# Fitting a minibinder to the loops of a DUF192 protein

The starting design is a helical minibinder of 78 residues that sits against the surface loops of its target, a DUF192 domain-containing protein from Eubacteriales.

Target sequence: MKIYNVTRDRCLADTAIMSDNFFSRLRGLMGRSSLPSGCCMVIKPCRSIHTMFMRFSLDVLFVDRRNKVVAMVCDLSPFRFSRYIKQACLAIEFPAGSLKSTGTVPGDLIEIMMHK

Starting binder sequence: SNKDYATAAALTNALMNPDTKESKAIIKAAKKGLSPEQRKLLKKTAKKFKEQKEEVRKTFPGVDVDATIKRMEEVLAN

Computed backbone of the complex, before any changes:
Amino acid sequence: MKIYNVTRDRCLADTAIMSDNFFSRLRGLMGRSSLPSGCCMVIKPCRSIHTMFMRFSLDVLFVDRRNKVVAMVCDLSPFRFSRYIKQACLAIEFPAGSLKSTGTVPGDLIEIMMHK
Amino acid sequence: SNKDYATAAALTNALMNPDTKESKAIIKAAKKGLSPEQRKLLKKTAKKFKEQKEEVRKTFPGVDVDATIKRMEEVLAN
């Protein structure tokens, strides 16, 4: 499963892991100093993110029902809660620094692609 | 250690949703004793839950945050 910024014609992640709860997400990330390059985690439904028990920082996209980026949080430190983003229907978590290198900004359109 | 992080995280989830069979087992084990690192992690979690109560409530809308913090403090008192 791949994540694209359609507006900028950029692949944001080659591999996406789906998660819907706190413990399952942490179990998938346990022991890592960061998410692997090219990986992200999709949390759906989601209007806020926390980093409780993380060992590394994240970049986060909040995406609405029309696949538009409605908020971004860059370099979210461990043991923090984000603001609540009312318009969001899902969040995508990337390694810290990933979004800056892509030029992604609020208003950009995201596509989640099932690959063959 | 990664095992201490996993245990503290599982305990925190159990304290947020304490009425399941799985949660009761985890809480019972924690009351027998936590490692020093697990204690530090639970203390840090309780502190952050207190500092960001409103964000925690919004993140976990079915969870009683005040009761969760009290349960964390009870485990820490052992």

Nothing here rests on measured binding; every structure and every effect is predicted.

On binder helix 1, Tyr5, Ala8, Ala9 and Thr12 gather around target Phe53. Tyr5 also reaches target Met30, Arg55 and Phe79, and the binder's first two residues hydrogen-bond to that arginine. On helix 3, Lys44 and Lys48 lie against target Phe79, while Thr45 meets target Met52 and Phe53. Binder Phe49, Gln52, Glu55, Val56, Thr59 and Phe60 surround target Phe81, with Gln52 hydrogen-bonding to its backbone. On helix 4, Thr59 also hydrogen-bonds to target Ser48, and Lys58 rests on target Tyr84.

Each mutant is made from the best design so far, the incumbent, and compared with it. Edits always refer to the binder.

## 1. A9I

The predicted affinity with A9I about equals that of the incumbent, so the edit is not kept. Ala9 on helix 1 touches target Phe53, and isoleucine extends this to target Met30. Elsewhere, binder Thr59 gains target His50 while binder Tyr5 loses target Phe79, so gains and losses may cancel.

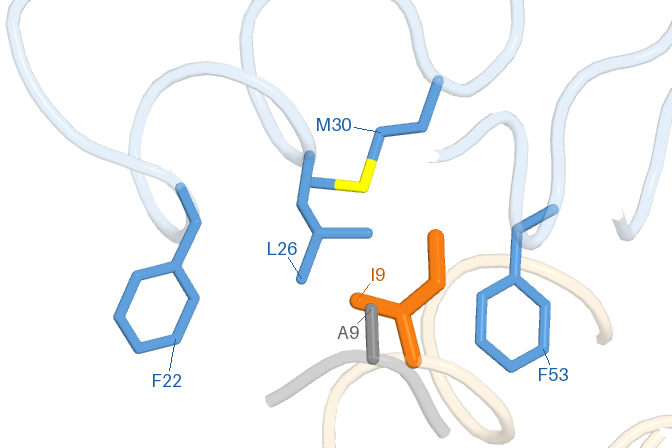
A9I with target Phe22, Leu26, Met30 and Phe53, showing the old side chain in gray, the new one in orange and target residues in blue. Each close-up shows one of several predicted models, with close polar atoms joined by dashes; some don't hold up in repeat predictions, and the text doesn't count them.

## 2. K48N

The binder with K48N is predicted to be a comparable hit, and the incumbent stays. Lys48 on helix 3 puts a positive charge near target Arg80. Asparagine removes that charge, stays against target Phe79, and hydrogen-bonds to both the Phe79 backbone and Arg80. Binder Glu51 and Gln52 also engage Arg80. The contacts do not explain why this tidier arrangement brings no benefit.

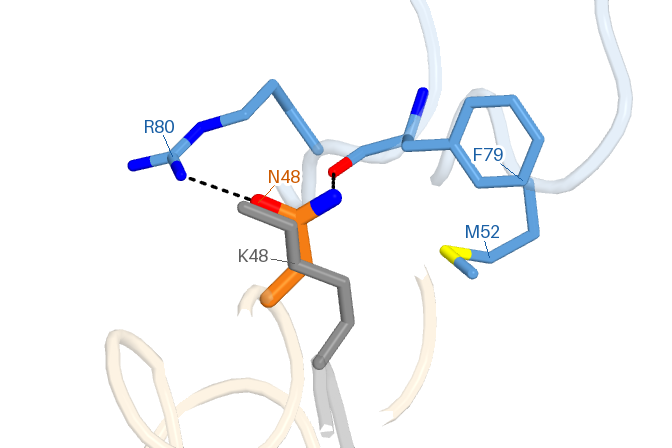
K48N beside target Met52, Phe79 and Arg80.

## 3. A6D

Consider A6D, which improves predicted binding and is carried forward in a new incumbent. Ala6 on helix 1 only grazes target Met30, and aspartate has no lasting partner on the target. The gain appears indirect: binder Thr12 and Phe60 now both reach target Leu26. Perhaps a side chain that prefers water helps the helix settle with its other face toward the target.

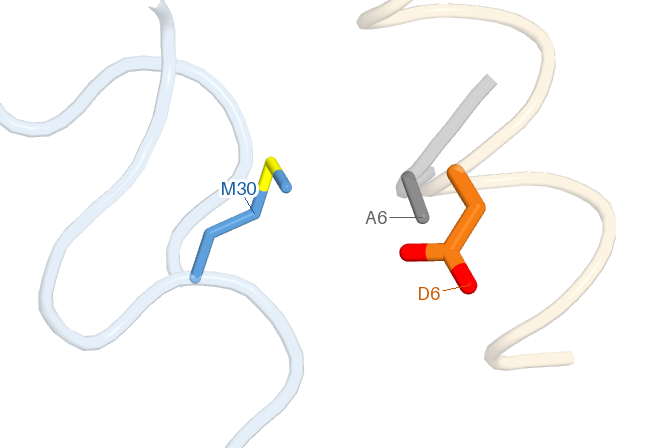
A6D with target Met30.

## 4. Y5Q and E55W

The modelled interface with Y5Q and E55W is likely far worse than the incumbent's. Tyr5 on helix 1 lies against target Phe53, Arg55 and Phe79, and Glu55 on helix 4 against target Phe81. The mutant cannot be placed reliably, so its contacts are unknown. Losing the tyrosine ring is a plausible cause, but so is the bulk of tryptophan.

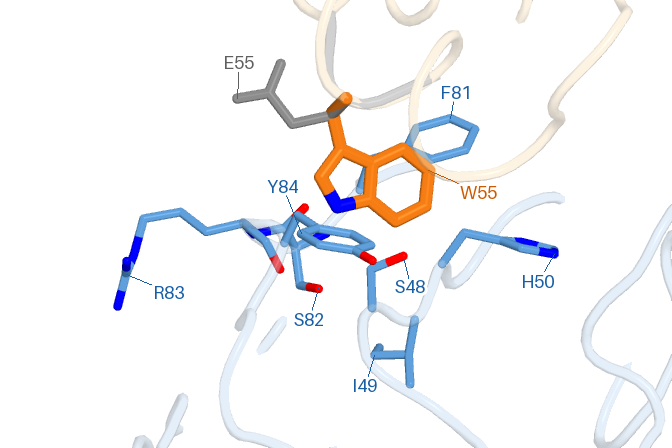
E55W superimposed on the earlier design's pose, near target Ser48, His50, Phe81 and Tyr84.

## 5. Y5W and Q52M

Modelling suggests that with Y5W and Q52M the binder loses a great deal of affinity. Tryptophan keeps the tyrosine's partners and adds target Met54. Methionine, in the loop after binder helix 3, still touches target Phe81 but lacks glutamine's hydrogen bond to its backbone. The missing bond or the larger ring could be responsible.

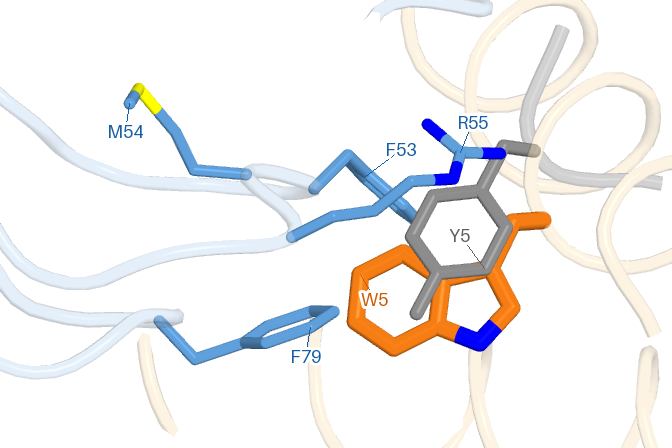
Y5W among target Phe53, Met54, Arg55 and Phe79.

## 6. K44H

The computed affinity with K44H roughly matches the incumbent's, and lysine stays. Both side chains lean on target Phe79 from helix 3, which suggests that this contact does not specifically need lysine's length or charge.

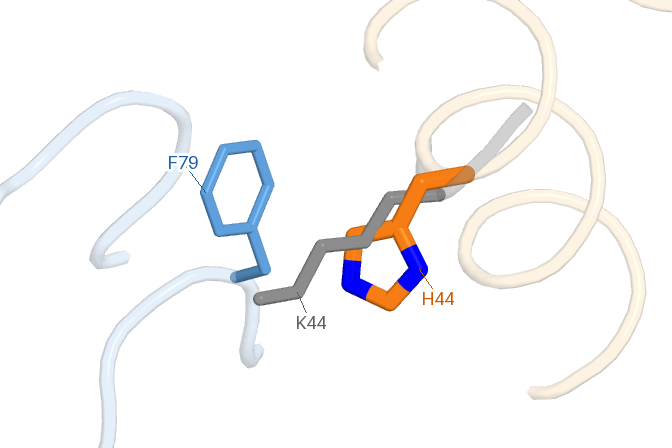
K44H next to target Phe79.

## 7. T12I and T59G

The binder with T12I and T59G is predicted to be a far weaker hit than the incumbent. On helix 1, isoleucine keeps threonine's contact with target Phe53 but loses target Leu26, as does binder Phe60. On helix 4, glycine gives up the hydrogen bond to target Ser48 and the packing against target Phe81, and may also loosen the helix. New contacts with target Phe22 and Phe23 evidently do not compensate.

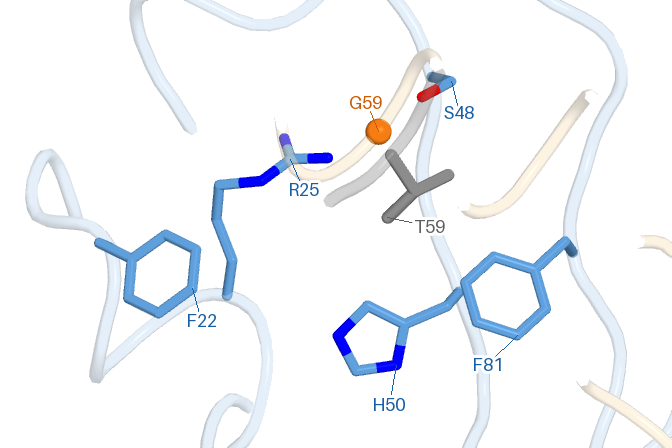
T59G with target Phe22, Arg25, Ser48, His50 and Phe81.

## 8. F49Y and F60K

Consider F49Y with F60K, a pair expected to worsen binding greatly. Tyrosine on helix 3 keeps target Phe81 and adds target Met52. Lysine in the loop after helix 4 also keeps Phe81, but neither it nor binder Thr12 now touches target Leu26. Replacing a ring with a charge beside hydrophobic residues looks costly, though the tyrosine may contribute.

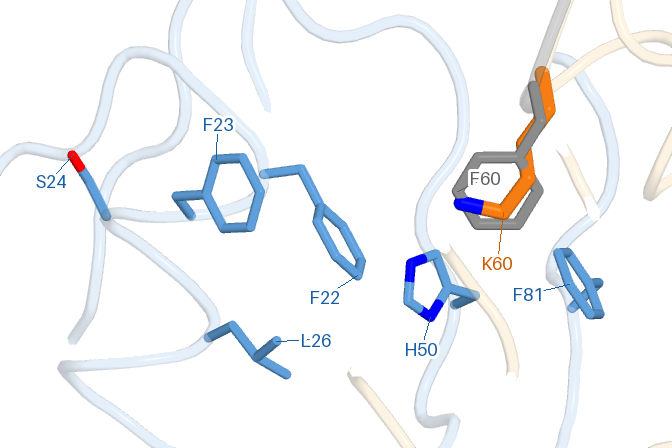
F60K with target Phe22, Phe23, Ser24, Leu26, His50 and Phe81.

## 9. K48R and Q52E

The modelled interface with K48R and Q52E is likely on a par with the incumbent's, and neither edit is kept. Glutamate preserves glutamine's hydrogen bond to the backbone of target Phe81 and adds a salt bridge to target Arg80. Binder Arg48 hydrogen-bonds to the backbone of target Phe79 but, like lysine, leaves a positive charge near Arg80. Extra polar contacts here may do little more than replace bonds to water.

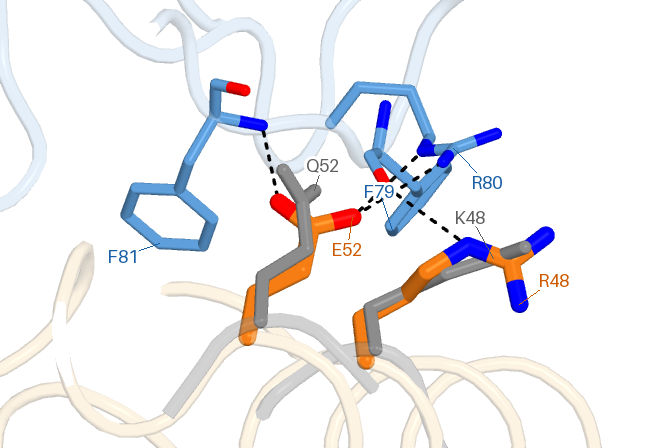
K48R and Q52E alongside target Phe79, Arg80 and Phe81.

## 10. L41K

Modelling suggests that L41K costs the binder much of its affinity. In the incumbent, Leu41 on helix 3 makes a hydrophobic contact with target Phe79; the mutant has no dependable placement. A charge may be poorly tolerated against that ring, or may disturb the binder's own packing.

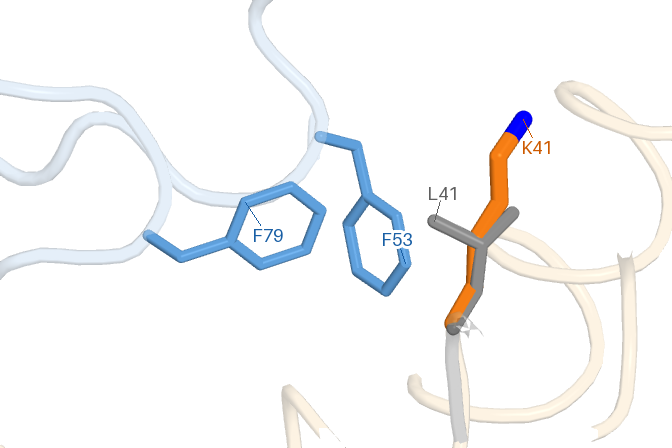
L41K superimposed on the earlier design's pose, with target Phe53 and Phe79.

## 11. A9R and T12V

The predicted affinity conferred by A9R and T12V exceeds the incumbent's, and both edits join A6D in the new incumbent. Arginine keeps alanine's contact with target Phe53 and gives up target Met30. Valine holds target Leu26 and Phe53 just as threonine does, with a methyl replacing the hydroxyl, which should suit these nonpolar partners.

Farther along helix 1, binder Asn13 and Met16 now lie against target Arg25, and Asn13 hydrogen-bonds to the backbone of target Leu26. This broader hold may explain the gain, but neither edit can take the credit alone.

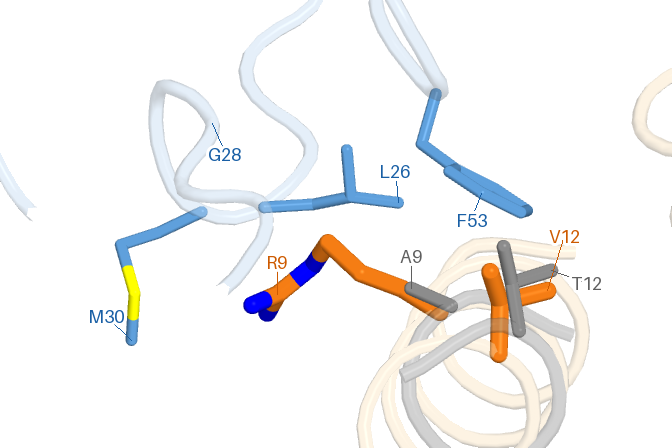
A9R and T12V with target Leu26, Gly28, Met30 and Phe53.

## 12. N17R

The binder with N17R is a far weaker predicted hit than the incumbent. Asn17, in the loop after helix 1, hydrogen-bonds to the backbone of target Ser24, whereas arginine finds no stable partner. The binder shifts, its Asn13 losing packing against target Arg25 and Leu26 and its Tyr5 leaving target Phe79. The short amide may help keep helix 1 in register.

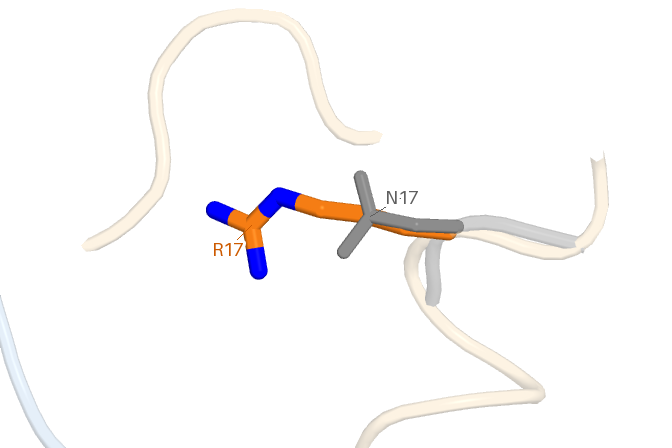
N17R, with the old binder superimposed on the new pose.

## 13. V12I and F49Y

Consider V12I with F49Y, which sharply worsens computed binding. Isoleucine keeps target Phe53 but again loses target Leu26, and binder Asn13 lets go of target Arg25 and Leu26. Tyrosine keeps target Phe81 but this time loses target Met52. Position 12 may have no room for the extra carbon, although neither edit is tested alone.

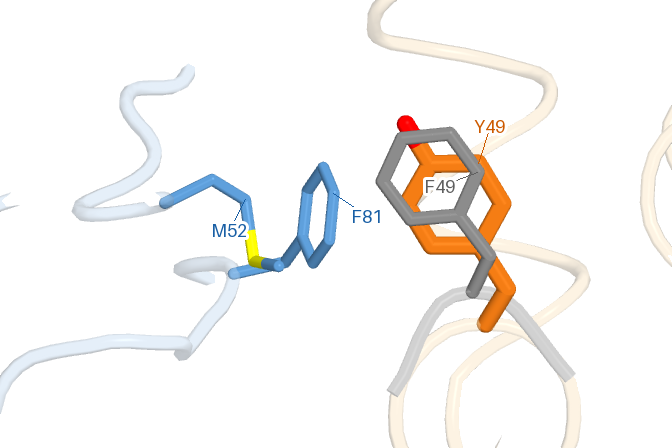
F49Y with target Met52 and Phe81.

## 14. Y5E

The predicted interface with Y5E is likely much poorer than the incumbent's. Tyrosine spans target Phe53, Arg55 and Phe79, while glutamate holds none of them and the binder adopts a different pose. One might expect a salt bridge to that arginine, but the site seems to need the broad surface of a ring.

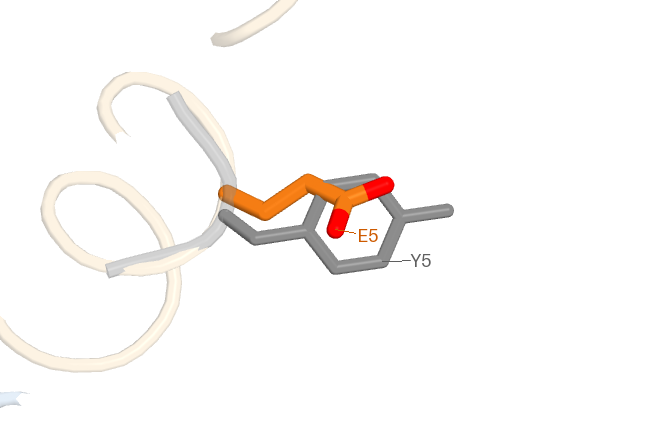
Y5E, with the old binder overlaid on the new pose.

## 15. E55Q and K58P

Modelling suggests that the binder loses affinity with E55Q and K58P. Glu55 only brushes target Phe81 and Ser82, and glutamine sits more fully against Phe81. Proline retains lysine's contact with target Tyr84. The contacts do not account for the loss, but proline lacks a backbone amide hydrogen and may distort helix 4.

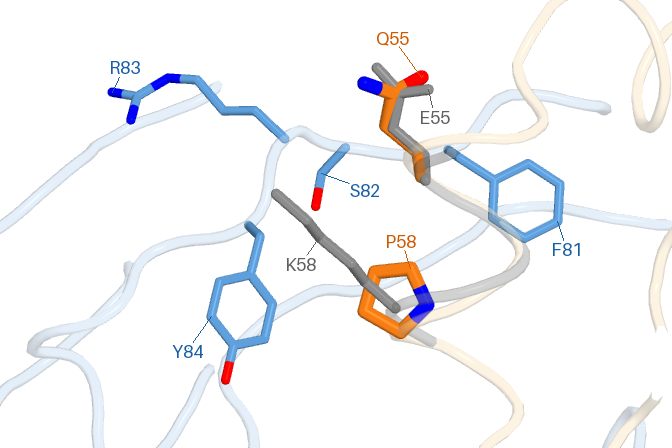
E55Q and K58P beside target Phe81, Ser82, Arg83 and Tyr84.

## 16. N17Y

The expected affinity with N17Y trails the incumbent's by a wide margin. The edit removes the amide that bonds to the backbone of target Ser24, and no trustworthy pose emerges. Together with N17R, this suggests that a large side chain cannot stand in for asparagine in this loop.

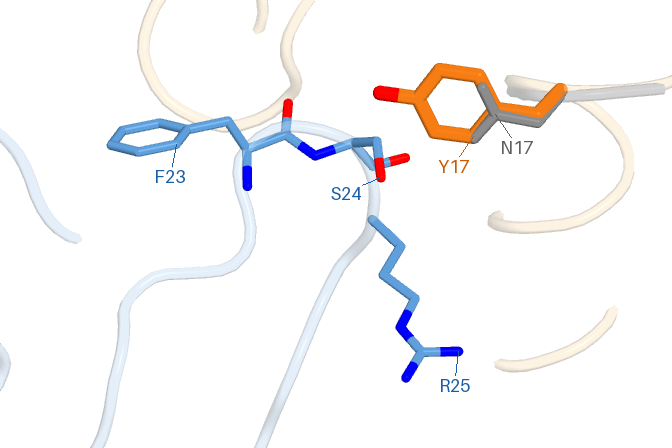
N17Y superimposed on the earlier design's pose, with target Phe23, Ser24 and Arg25.

## 17. D6L

The binder with D6L is modelled as a much weaker hit than the incumbent. Aspartate makes no persistent contact and leucine merely skims target Met30, yet the pose moves. Binder Asn2 loses its hydrogen bond to target Arg55, and binder Tyr5 leaves target Phe53 and Arg55, while binder Thr7 and Arg9 find new partners. A greasy side chain here may favor another orientation of helix 1, consistent with A6D.

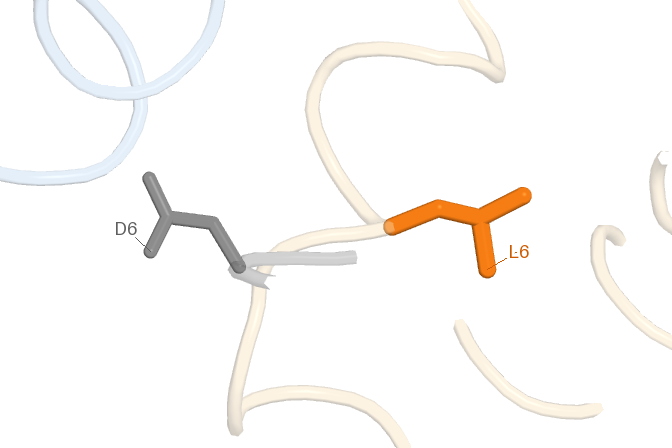
D6L, with the old binder placed onto the new pose.

## 18. T45V and Q52N

The computed interface with T45V and Q52N is likely worse than the incumbent's. On helix 3, valine keeps target Phe53 and trades target Met52 for Phe79. Asparagine still touches target Phe81 but seems too short for glutamine's hydrogen bond to its backbone. Binder Phe60 also moves from target Phe81 to His50. Either edit could underlie the decline.

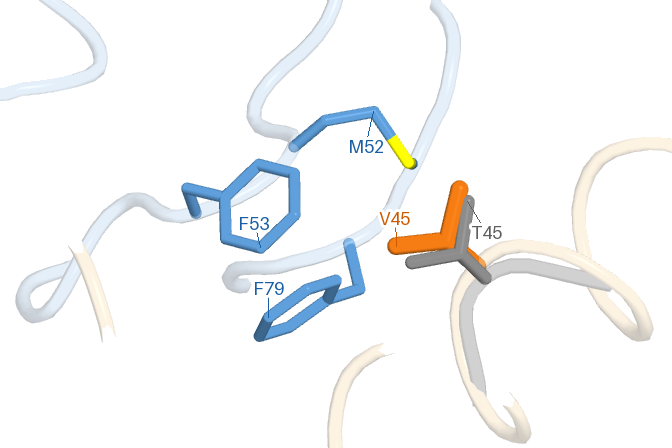
T45V among target Met52, Phe53 and Phe79.

## 19. K58F

Modelling suggests a large loss of affinity with K58F. Phenylalanine on helix 4 meets target Tyr84 as lysine does, but the binder shifts, its Met16 leaving target Arg25 and its Phe60 leaving target Phe23. Accommodating a rigid ring in place of a flexible chain may pull the binder away from that other loop.

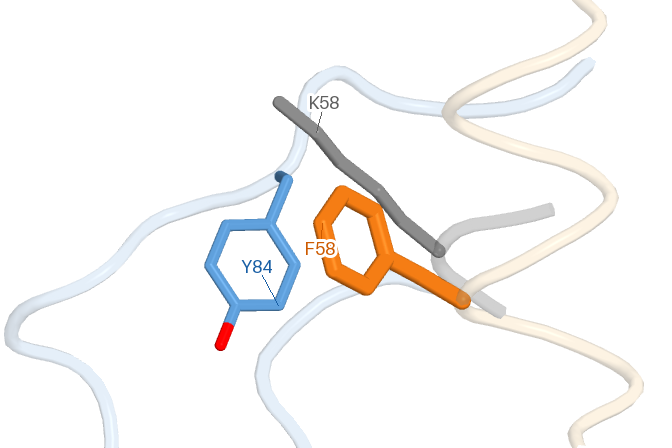
K58F next to target Tyr84.

## The final design and what the target wants

The best design is mutant 11, which carries A6D, A9R and T12V. It is predicted to bind far better than the starting design, and its interface is modelled with confidence.

Final binder sequence: SNKDYDTARALVNALMNPDTKESKAIIKAAKKGLSPEQRKLLKKTAKKFKEQKEEVRKTFPGVDVDATIKRMEEVLAN

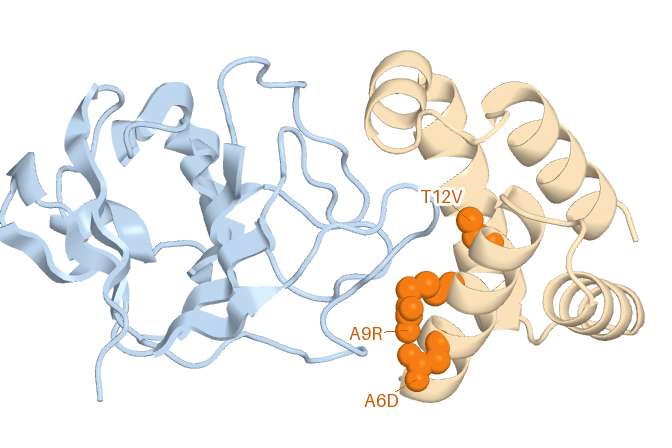
The final complex, with the target in pale blue, the binder in pale orange and the side chains changed by A6D, A9R and T12V as orange spheres.

The predictions favor a binder that covers target Phe53, Phe79 and Phe81 while also holding the target loop from Phe23 to Leu26. On binder helix 1, that means tyrosine at position 5, a compact side chain such as valine at 12, accompanied here by arginine at 9, and aspartate just outside the interface at 6. Binder Asn13 and Asn17 offer short amides to the target loop's backbone, while binder Met16 and Phe60 pack against the loop.

Around target Phe79 and Phe81, the favored binder has hydrophobic Leu41 and Phe49, threonines at 45 and 59, and a flexible lysine at 58. Position 52 seems to need a side chain that can hydrogen-bond to the Phe81 backbone, as glutamine and glutamate do. The preferences at binder positions 12, 45, 49, 52, 59 and 60 rest on paired edits and are less certain. Positions 44 and 48 tolerate the polar replacements tried, without predicted gain.

In the binder, the predictions argue against glutamate at 5, leucine at 6, bulk at 17, lysine at 41 and phenylalanine at 58, and more tentatively against isoleucine at 12, tyrosine at 49, and glycine or proline in helix 4. Extra contacts alone are a poor guide: those added around target Arg80 leave predicted binding about the same, whereas both improvements come with closer engagement of target Leu26.